Interviewer: The target is a Rap1a immunity protein domain-containing protein from Gammaproteobacteria, possibly just one domain of it: MTRITSTLLFALLSTSAYAITEAQFESVRALGKLNGTALNCKYIDETRRMKRSLVSTVPKLRVIGEAFDQSTNDAFLEIISNRQPCPSESTLSQQVDHAIQALSTKFAETPTTLLPKP

The starting design is a 94-residue minibinder: NEEEDEEEDEELKEIAENMKNPNAKRVLKAAIKELKDPDVSKEEKAELRKFIKMIVGAKSKKELRKVKKKIAKDKKLPENLKRLLFFFIYLLLQ

This is the structural model for those sequences.
Amino acid sequence: MTRITSTLLFALLSTSAYAITEAQFESVRALGKLNGTALNCKYIDETRRMKRSLVSTVPKLRVIGEAFDQSTNDAFLEIISNRQPCPSESTLSQQVDHAIQALSTKFAETPTTLLPKP
Amino acid sequence: NEEEDEEEDEELKEIAENMKNPNAKRVLKAAIKELKDPDVSKEEKAELRKFIKMIVGAKSKKELRKVKKKIAKDKKLPENLKRLLFFFIYLLLQ
């Protein structure tokens, strides 16, 4: 019985794998923490700026969006539970600048997805 | 009265346990916890309970947006509790 064979040994599977590092997740969660603060304090320009940065920087993966959303939620609830005062908008804006820069740096360290050319 | 309030609060806890959105569930649980906080006045708790019931009973996104406007105009709730309710509505409108 048969078979076939040599072609199967030669199946080239070029796969795109997004290996999201813990440092990359940490940069997403740090941004989410600031987003929760900004939402709580009604700093709408900062929430928009962070969302634009996230969308332009990270791959469109459910696990990244969930990490951002969960970190946003955690930070918001911590502020309410502990009755934390709002920082000034300028203070938060500086923190957002640093978090956006860290996000860009961490995601630039991961190689782009390699797809085979036809 | 206190007995009726406790019964309503237990119903809200059951609604929270049955929520499928994990972020909205956590925010509703946080709102219910404020109903037991001694630093929240009786009048603030009554108003908070009223709005929680309106949010969880809303049948559409249009109703949720109407509740949001009522909360914005409310003069009894402190700002931190309004922010919590706005965040709850924000999660439900997504």
């Amino acid at each position: 019985m048969t078979r076939i064979t040599s072609t199967l040994l030669f199946a080239l599977l070029s796969t795109s794998a997004y290996a999201i590092t813990e440092a990359q997740f940490e940069s997403v969660r740090a941004l989410g923490k600031l987003n929760g603060t900004a939402l709580n304090c009604k700093y709408i320009d900062e929430t928009r700026r962070m969302k634009r940065s996230l969308v332009s920087t990270v791959p469109k993966l459910r696990v990244i969006g969930e990490a951002f959303d969960q970190s946003t939620n955690d930070a918001f609830l911590e502020i309410i539970s502990n009755r934390q005062p709002c920082p000034s908008e300028s203070t938060l804006s500086q923190q957002v600048d640093h978090a956006i820069q860290a996000l860009s740096t961490k995601f630039a360290e991961t190689p782009t997805t390699l797809l085979p050319k036809p | 009265n206190e007995e009726e309030d406790e019964e309503e609060d237990e119903e809200l806890k059951e609604i929270a346990e049955n929520m499928k959105n994990p972020n909205a569930k956590r925010v509703l649980k946080a709102a219910i916890k404020e109903l037991k906080d001694p630093d929240v006045s009786k009048e603030e708790k009554a108003e908070l309970r009223k709005f929680i019931k309106m949010i969880v009973g809303a049948k559409s996104k249009k109703e949720l947006r109407k509740v949001k406007k009522k909360i914005a105009k409310d003069k009894k709730l402190p700002e931190n509790l309004k922010r919590l309710l706005f965040f709850f509505i924000y999660l439900l409108l997504q």

How does it sit?

Designer: The structures and outcomes here all come from computation, not experiment. Binder helices 2 and 5 meet a mostly helical site. Binder V27, L84 and F87 cover a largely hydrophobic patch that includes target F76, L77 and I80, with polar contacts around it. This design is our first reference, the best so far, against which a candidate is judged.

Interviewer: Binder L84 rests against target I80. Is L to H at position 84 an upgrade?

Designer: No, a large predicted downgrade. No reliable binding pose emerges. Polar histidine is probably a poor partner for isoleucine's hydrocarbon side chain.

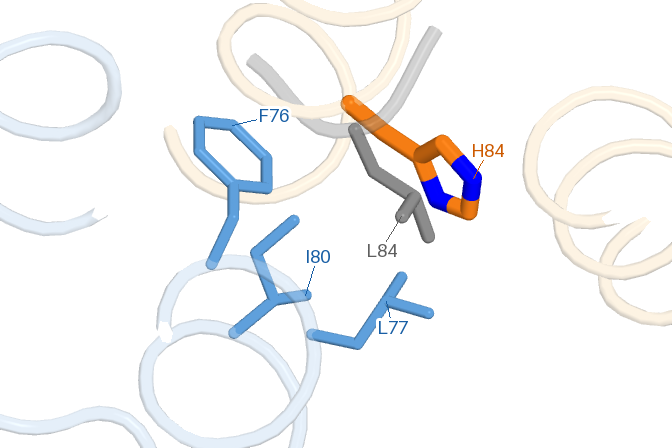
L to H at position 84 near target F76, L77 and I80, with the old side chain gray, the new one orange and target residues blue. Throughout, dashed lines are the polar contacts of just the one model drawn; the text follows the consensus of the predictions, so the two can differ.

Interviewer: Binder E2, in helix 1, has no lasting target contact. Should E to N at position 2 go into affinity maturation?

Designer: Optional; predicted binding seems unaffected. Asparagine finds no partner either, so the reference keeps glutamate.

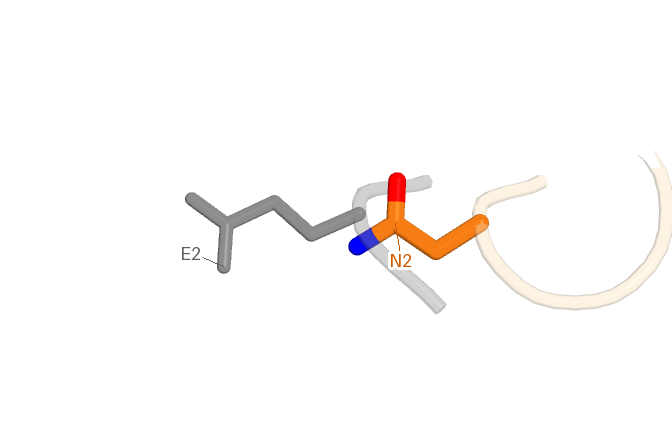
E to N at position 2, with no target residue close enough to draw.

Interviewer: Binder R26, in helix 2, forms a salt bridge with target D74. How does R to I at position 26 change affinity?

Designer: It probably lowers it sharply, by the prediction. The placement becomes uncertain, perhaps because a hydrophobic side chain suits this polar edge of the site poorly.

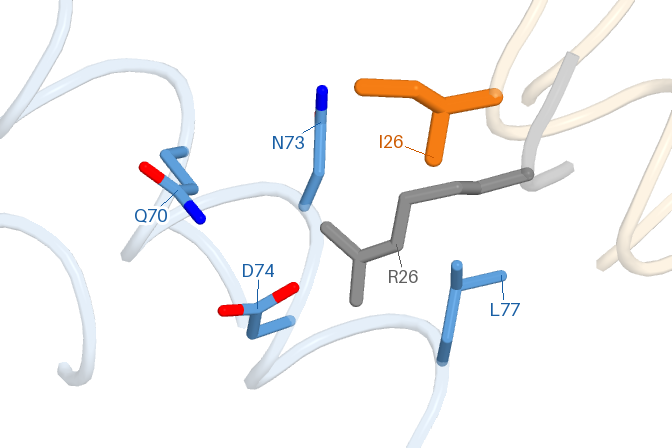
R to I at position 26, with target Q70, N73, D74 and L77.

Interviewer: R to E at position 26 reverses the charge facing target D74. Is that an upgrade?

Designer: Yes, a predicted upgrade, and it becomes the reference. Glutamate only grazes target N73 and L77, so the salt bridge appears dispensable. Staying polar may matter more here, though the contacts don't explain the gain.

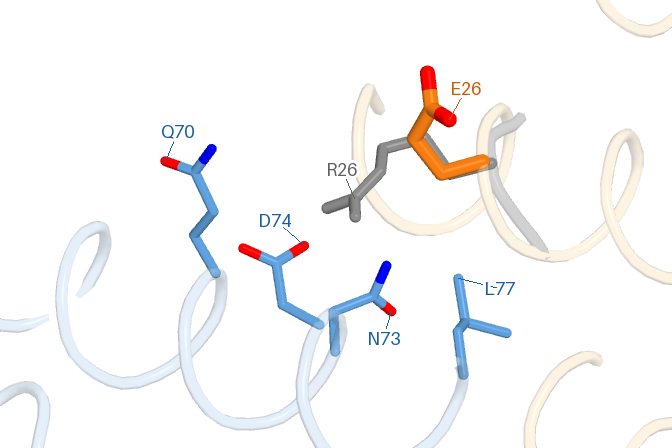
R to E at position 26, with target Q70, N73, D74 and L77.

Interviewer: Binder K33, also in helix 2, makes no consistent target contact. Should K to R at position 33 go forward?

Designer: Optional; modelled binding is about the same. Arginine preserves the charge and stays equally unengaged, so lysine remains.

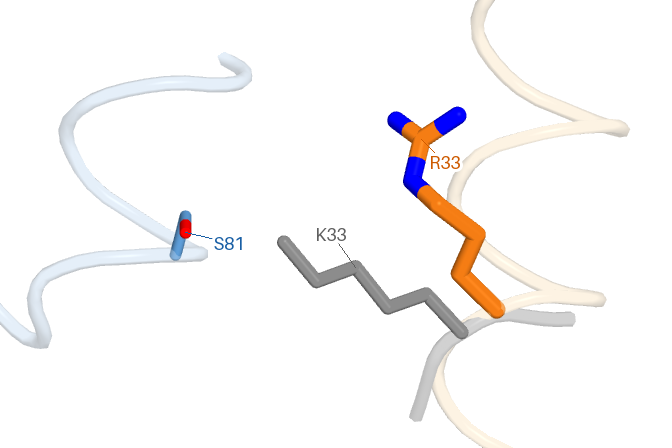
K to R at position 33, near target S81.

Interviewer: Binder N23, in helix 2, lies against target N73 and makes a backbone hydrogen bond to it. What does N to D at position 23 do to affinity?

Designer: It is predicted to lower it greatly, leaving no dependable pose. The shapes are similar, so I suspect the added negative charge, which nearby target D69 could repel.

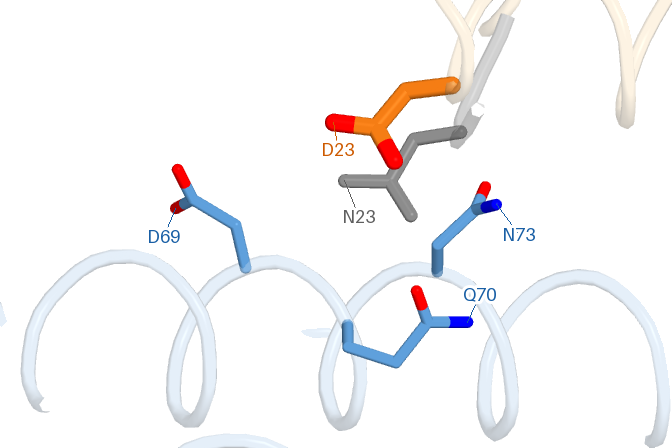
N to D at position 23, with target D69, Q70 and N73.

Interviewer: In the reference, binder F87 presses on target N73 and F76 from helix 5. Is F to M at position 87 an upgrade?

Designer: No, more of a predicted sidegrade, so phenylalanine stays. Methionine contacts target L39, N73 and F76, while binder E34 loses its salt bridge to target R83. A long, flexible hydrophobic chain can plausibly cover much of what the ring does.

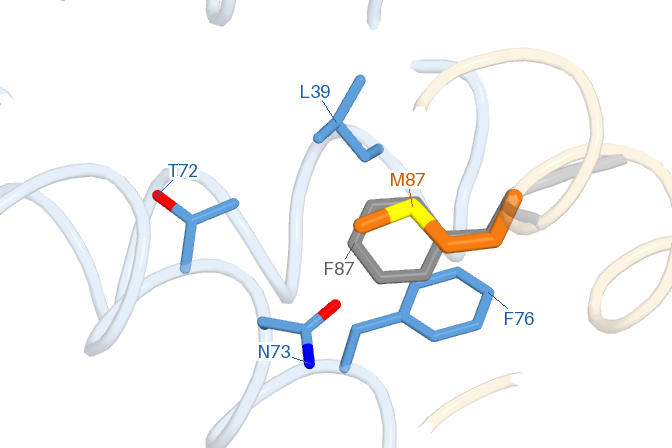
F to M at position 87, with target L39, T72, N73 and F76.

Interviewer: Binder V27, in helix 2, sits against target L77. Should V to K at position 27 go into maturation?

Designer: No; it seems to undermine predicted binding severely. The binder has no convincing placement, probably because burying a charge against leucine is costly.

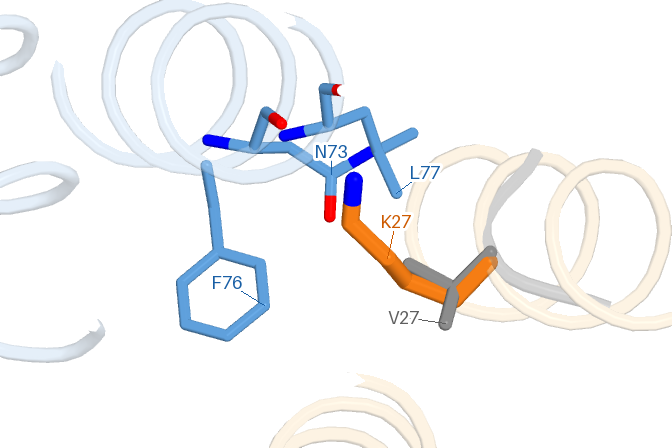
V to K at position 27, with the variant laid onto the earlier design's pose beside target N73, F76 and L77.

Interviewer: How does F to I at position 87, replacing the ring against target N73 and F76, change affinity?

Designer: Predicted affinity falls steeply. The binder adopts a different pose, with isoleucine against target F76 and L77. Being shorter and branched near the backbone, it may be unable to fill the ring's space.

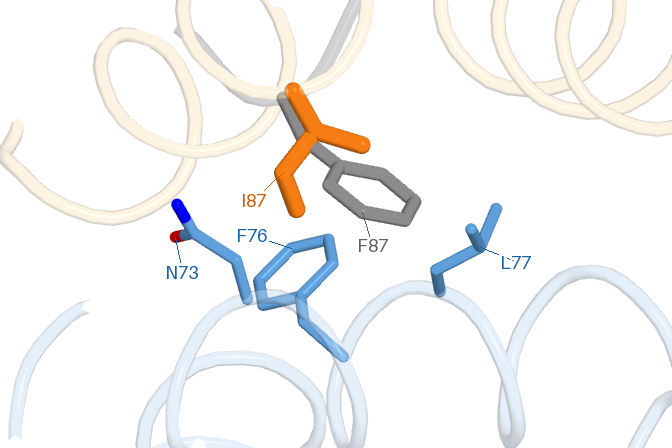
F to I at position 87, with the old binder laid onto the new pose beside target N73, F76 and L77.

Interviewer: Is V to S at position 27, where valine meets target L77, an upgrade?

Designer: No, a major computed downgrade, with no trustworthy pose. Small serine and long lysine both fare badly, suggesting this spot needs a compact hydrophobic group.

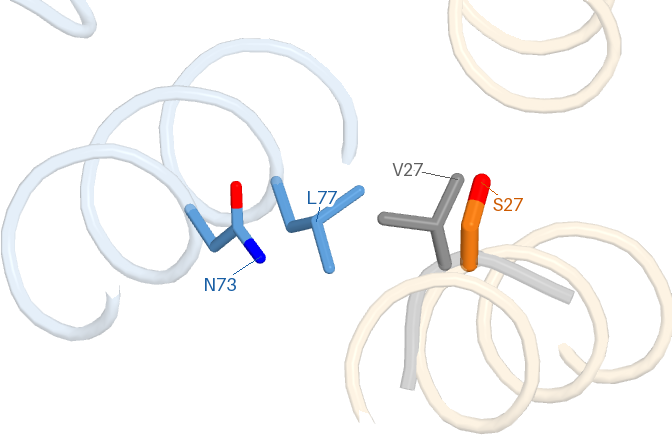
V to S at position 27, with target N73 and L77.

Interviewer: Binder E34, in helix 2, forms a salt bridge with target R83. Should E to D at position 34 go forward?

Designer: No; it seems to weaken modelled binding. Aspartate holds no stable contact, although binder E26 now settles against target L77. The charge is unchanged, but a chain one carbon shorter probably cannot reach the arginine.

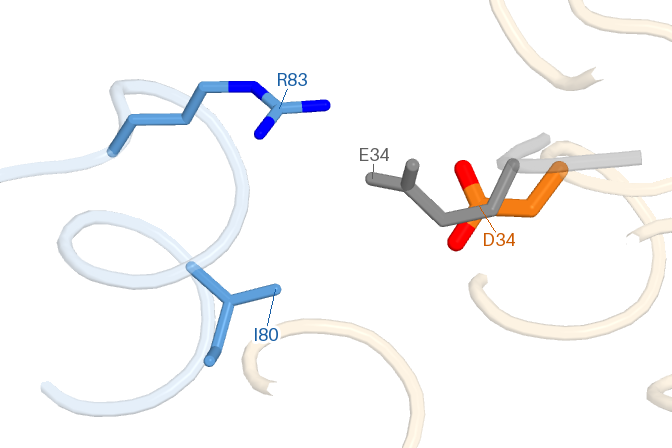
E to D at position 34, with target I80 and R83.

Interviewer: F to S at position 87 puts a small polar group where the ring meets target N73 and F76. How does affinity respond?

Designer: It is expected to drop a long way. Serine only brushes target F76, and the pose shifts. Binder V27 moves from target L77 to I80, binder E79 loses its salt bridge to target K42, and binder R83 loses its hydrogen bond to target N40. The ring's bulk seems to keep the wider interface aligned.

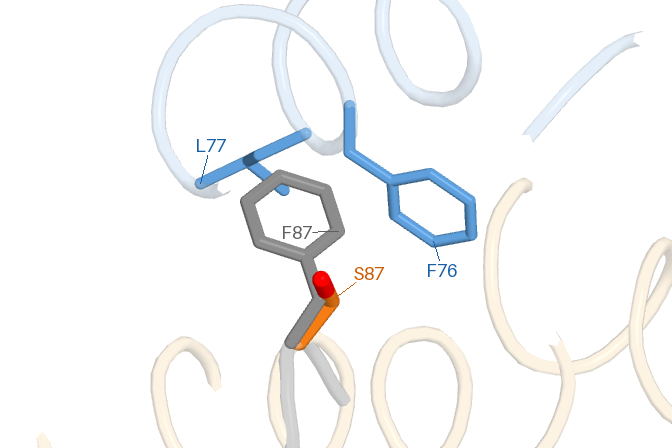
F to S at position 87, with the old binder laid onto the new pose beside target F76 and L77.

Interviewer: Binder E79, in helix 5, pairs with target K42, a loop residue. Is E to L at position 79 an upgrade?

Designer: No, a predicted downgrade. Leucine makes no lasting contact, so the salt bridge is apparently lost with nothing in return.

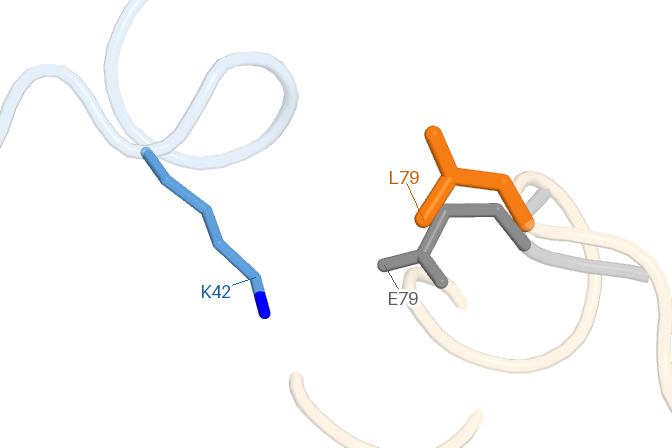
E to L at position 79, with target K42.

Interviewer: The binder's own R83, in helix 5, leans on target N40 and hydrogen-bonds to its backbone. Should R to T at position 83 go into maturation?

Designer: No; computed binding seems to suffer. Threonine touches target N40 and F76 and hydrogen-bonds to target K42. Those contacts may not repay the loss of the backbone bond that the longer arginine reaches.

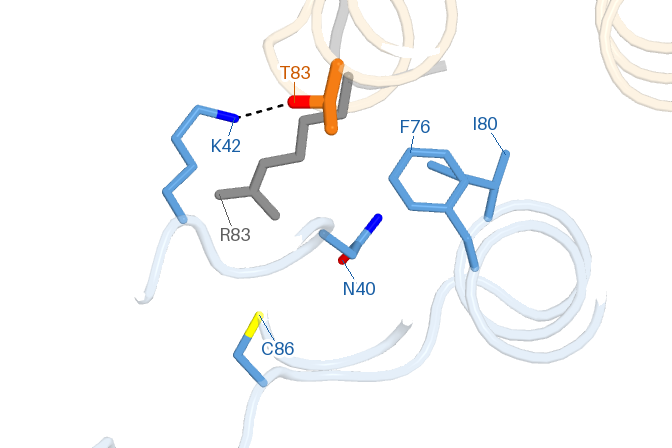
R to T at position 83, with target N40, K42, F76, I80 and C86.

Interviewer: How does E to L at position 34, replacing a charged partner of target R83, change affinity?

Designer: The prediction is that it lowers it. Leucine doesn't engage the target steadily. Together with aspartate, that suggests the position needs both negative charge and reach.

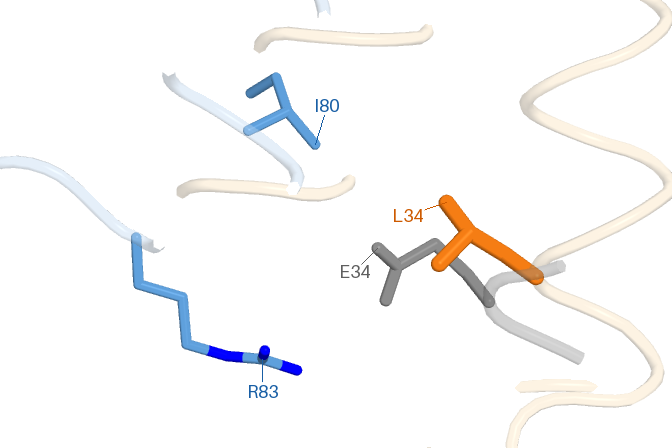
E to L at position 34, with target I80 and R83.

Interviewer: Binder F86, in helix 5, just skims target K42 in the reference. Is F to Y at position 86 an upgrade?

Designer: No, a sidegrade in the predictions. Tyrosine lies more firmly against that lysine, but the contact seems to add little, and the change isn't kept.

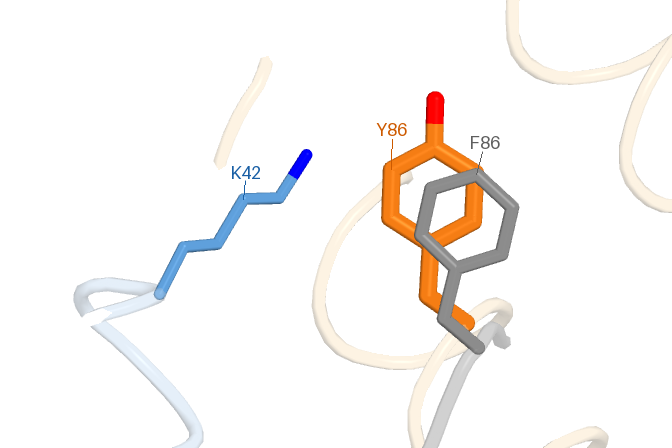
F to Y at position 86, with target K42.

Interviewer: Binder N80, in helix 5, lightly touches target I80 and R83. Should N to L at position 80 go into maturation?

Designer: Yes; it seems to boost predicted binding greatly, and it joins binder E26 in the new reference. Leucine fits snugly against both target residues. It probably extends the hydrophobic contact over the isoleucine and the arginine's hydrocarbon stem.

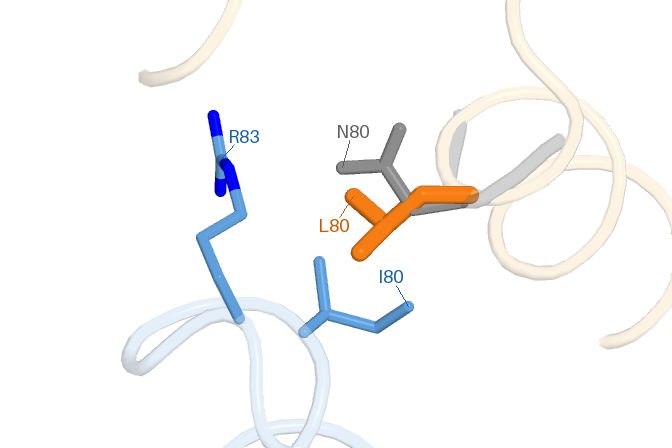
N to L at position 80, with target I80 and R83.

Interviewer: Binder F87 still meets target N73 and F76. How does F to L at position 87 change affinity?

Designer: Modelled affinity falls sharply, and the pose is too uncertain to read contacts from. Hydrophobicity alone seems insufficient: leucine, like isoleucine, may be too short and branched for a space that accepts a flat ring or slender methionine.

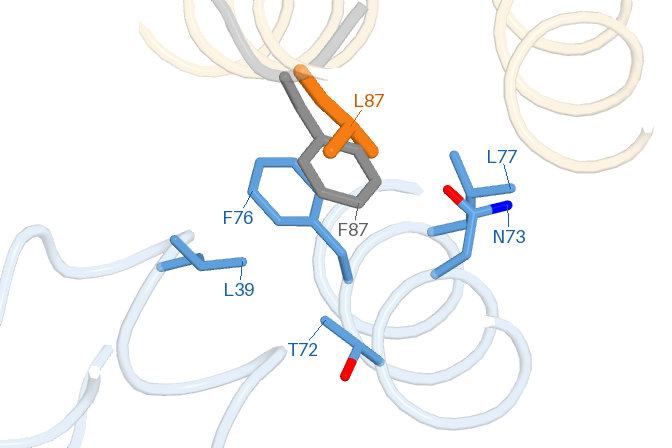
F to L at position 87, with target L39, T72, N73, F76 and L77.

Interviewer: F to Y at position 87 adds a hydroxyl to the ring against target N73 and F76. Is that an upgrade?

Designer: Yes, a predicted upgrade, and it becomes the reference. Tyrosine keeps both contacts and adds a hydrogen bond to target N73. The gain likely comes from finding a polar partner while preserving the ring's fit.

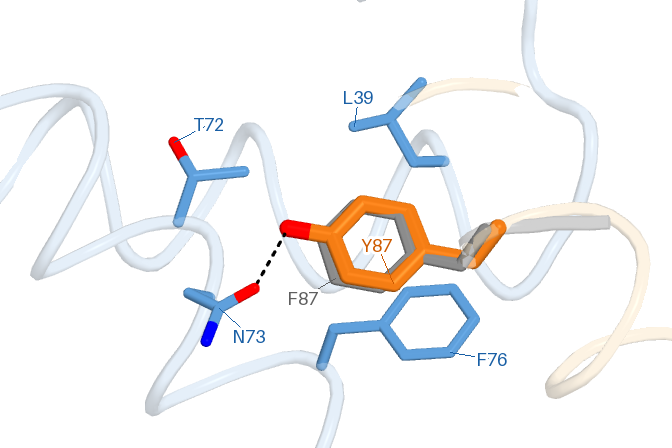
F to Y at position 87, with target L39, T72, N73 and F76.

Interviewer: Which design comes out best overall?

Designer: The one carrying R to E at position 26, N to L at position 80 and F to Y at position 87. Its predicted binding is far better than the starting design's, and its interface is modelled with confidence. Its sequence is: NEEEDEEEDEELKEIAENMKNPNAKEVLKAAIKELKDPDVSKEEKAELRKFIKMIVGAKSKKELRKVKKKIAKDKKLPELLKRLLFYFIYLLLQ

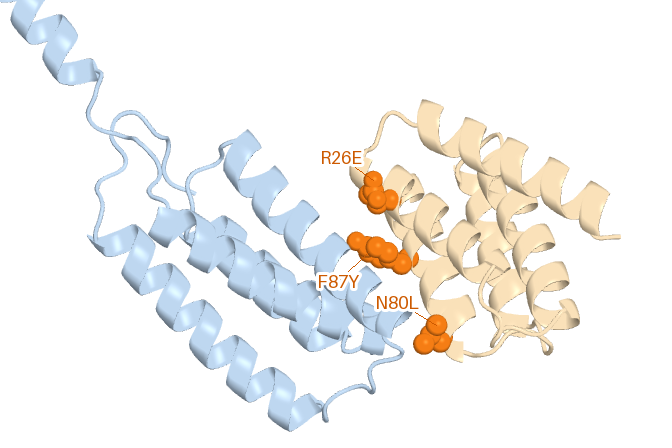
The whole final complex, with the target pale blue, the binder pale orange and the side chains that differ from the start as orange spheres.

Interviewer: What does this target want from a binder?

Designer: The predictions favor close-fitting cover for its hydrophobic patch: binder V27 and A30 on target L77, binder L80 and L84 on target I80, and binder Y90 on target L39. At binder position 87 they favor an aromatic ring against target N73 and F76, preferably tyrosine, with methionine tolerated.

Around that patch, they favor glutamates at binder positions 34 and 79 to reach target R83 and K42, with binder D37, in a loop, also pairing with that arginine. They prefer arginine at binder position 83 for the backbone of target N40, neutral asparagine at binder position 23, and a polar residue at binder position 26, where glutamate does best of those tried.

On the binder, they argue against polar replacements at 27 and 84, short or branched side chains at 87, aspartate at 23, isoleucine at 26, and giving up reach or charge at 34, 79 and 83.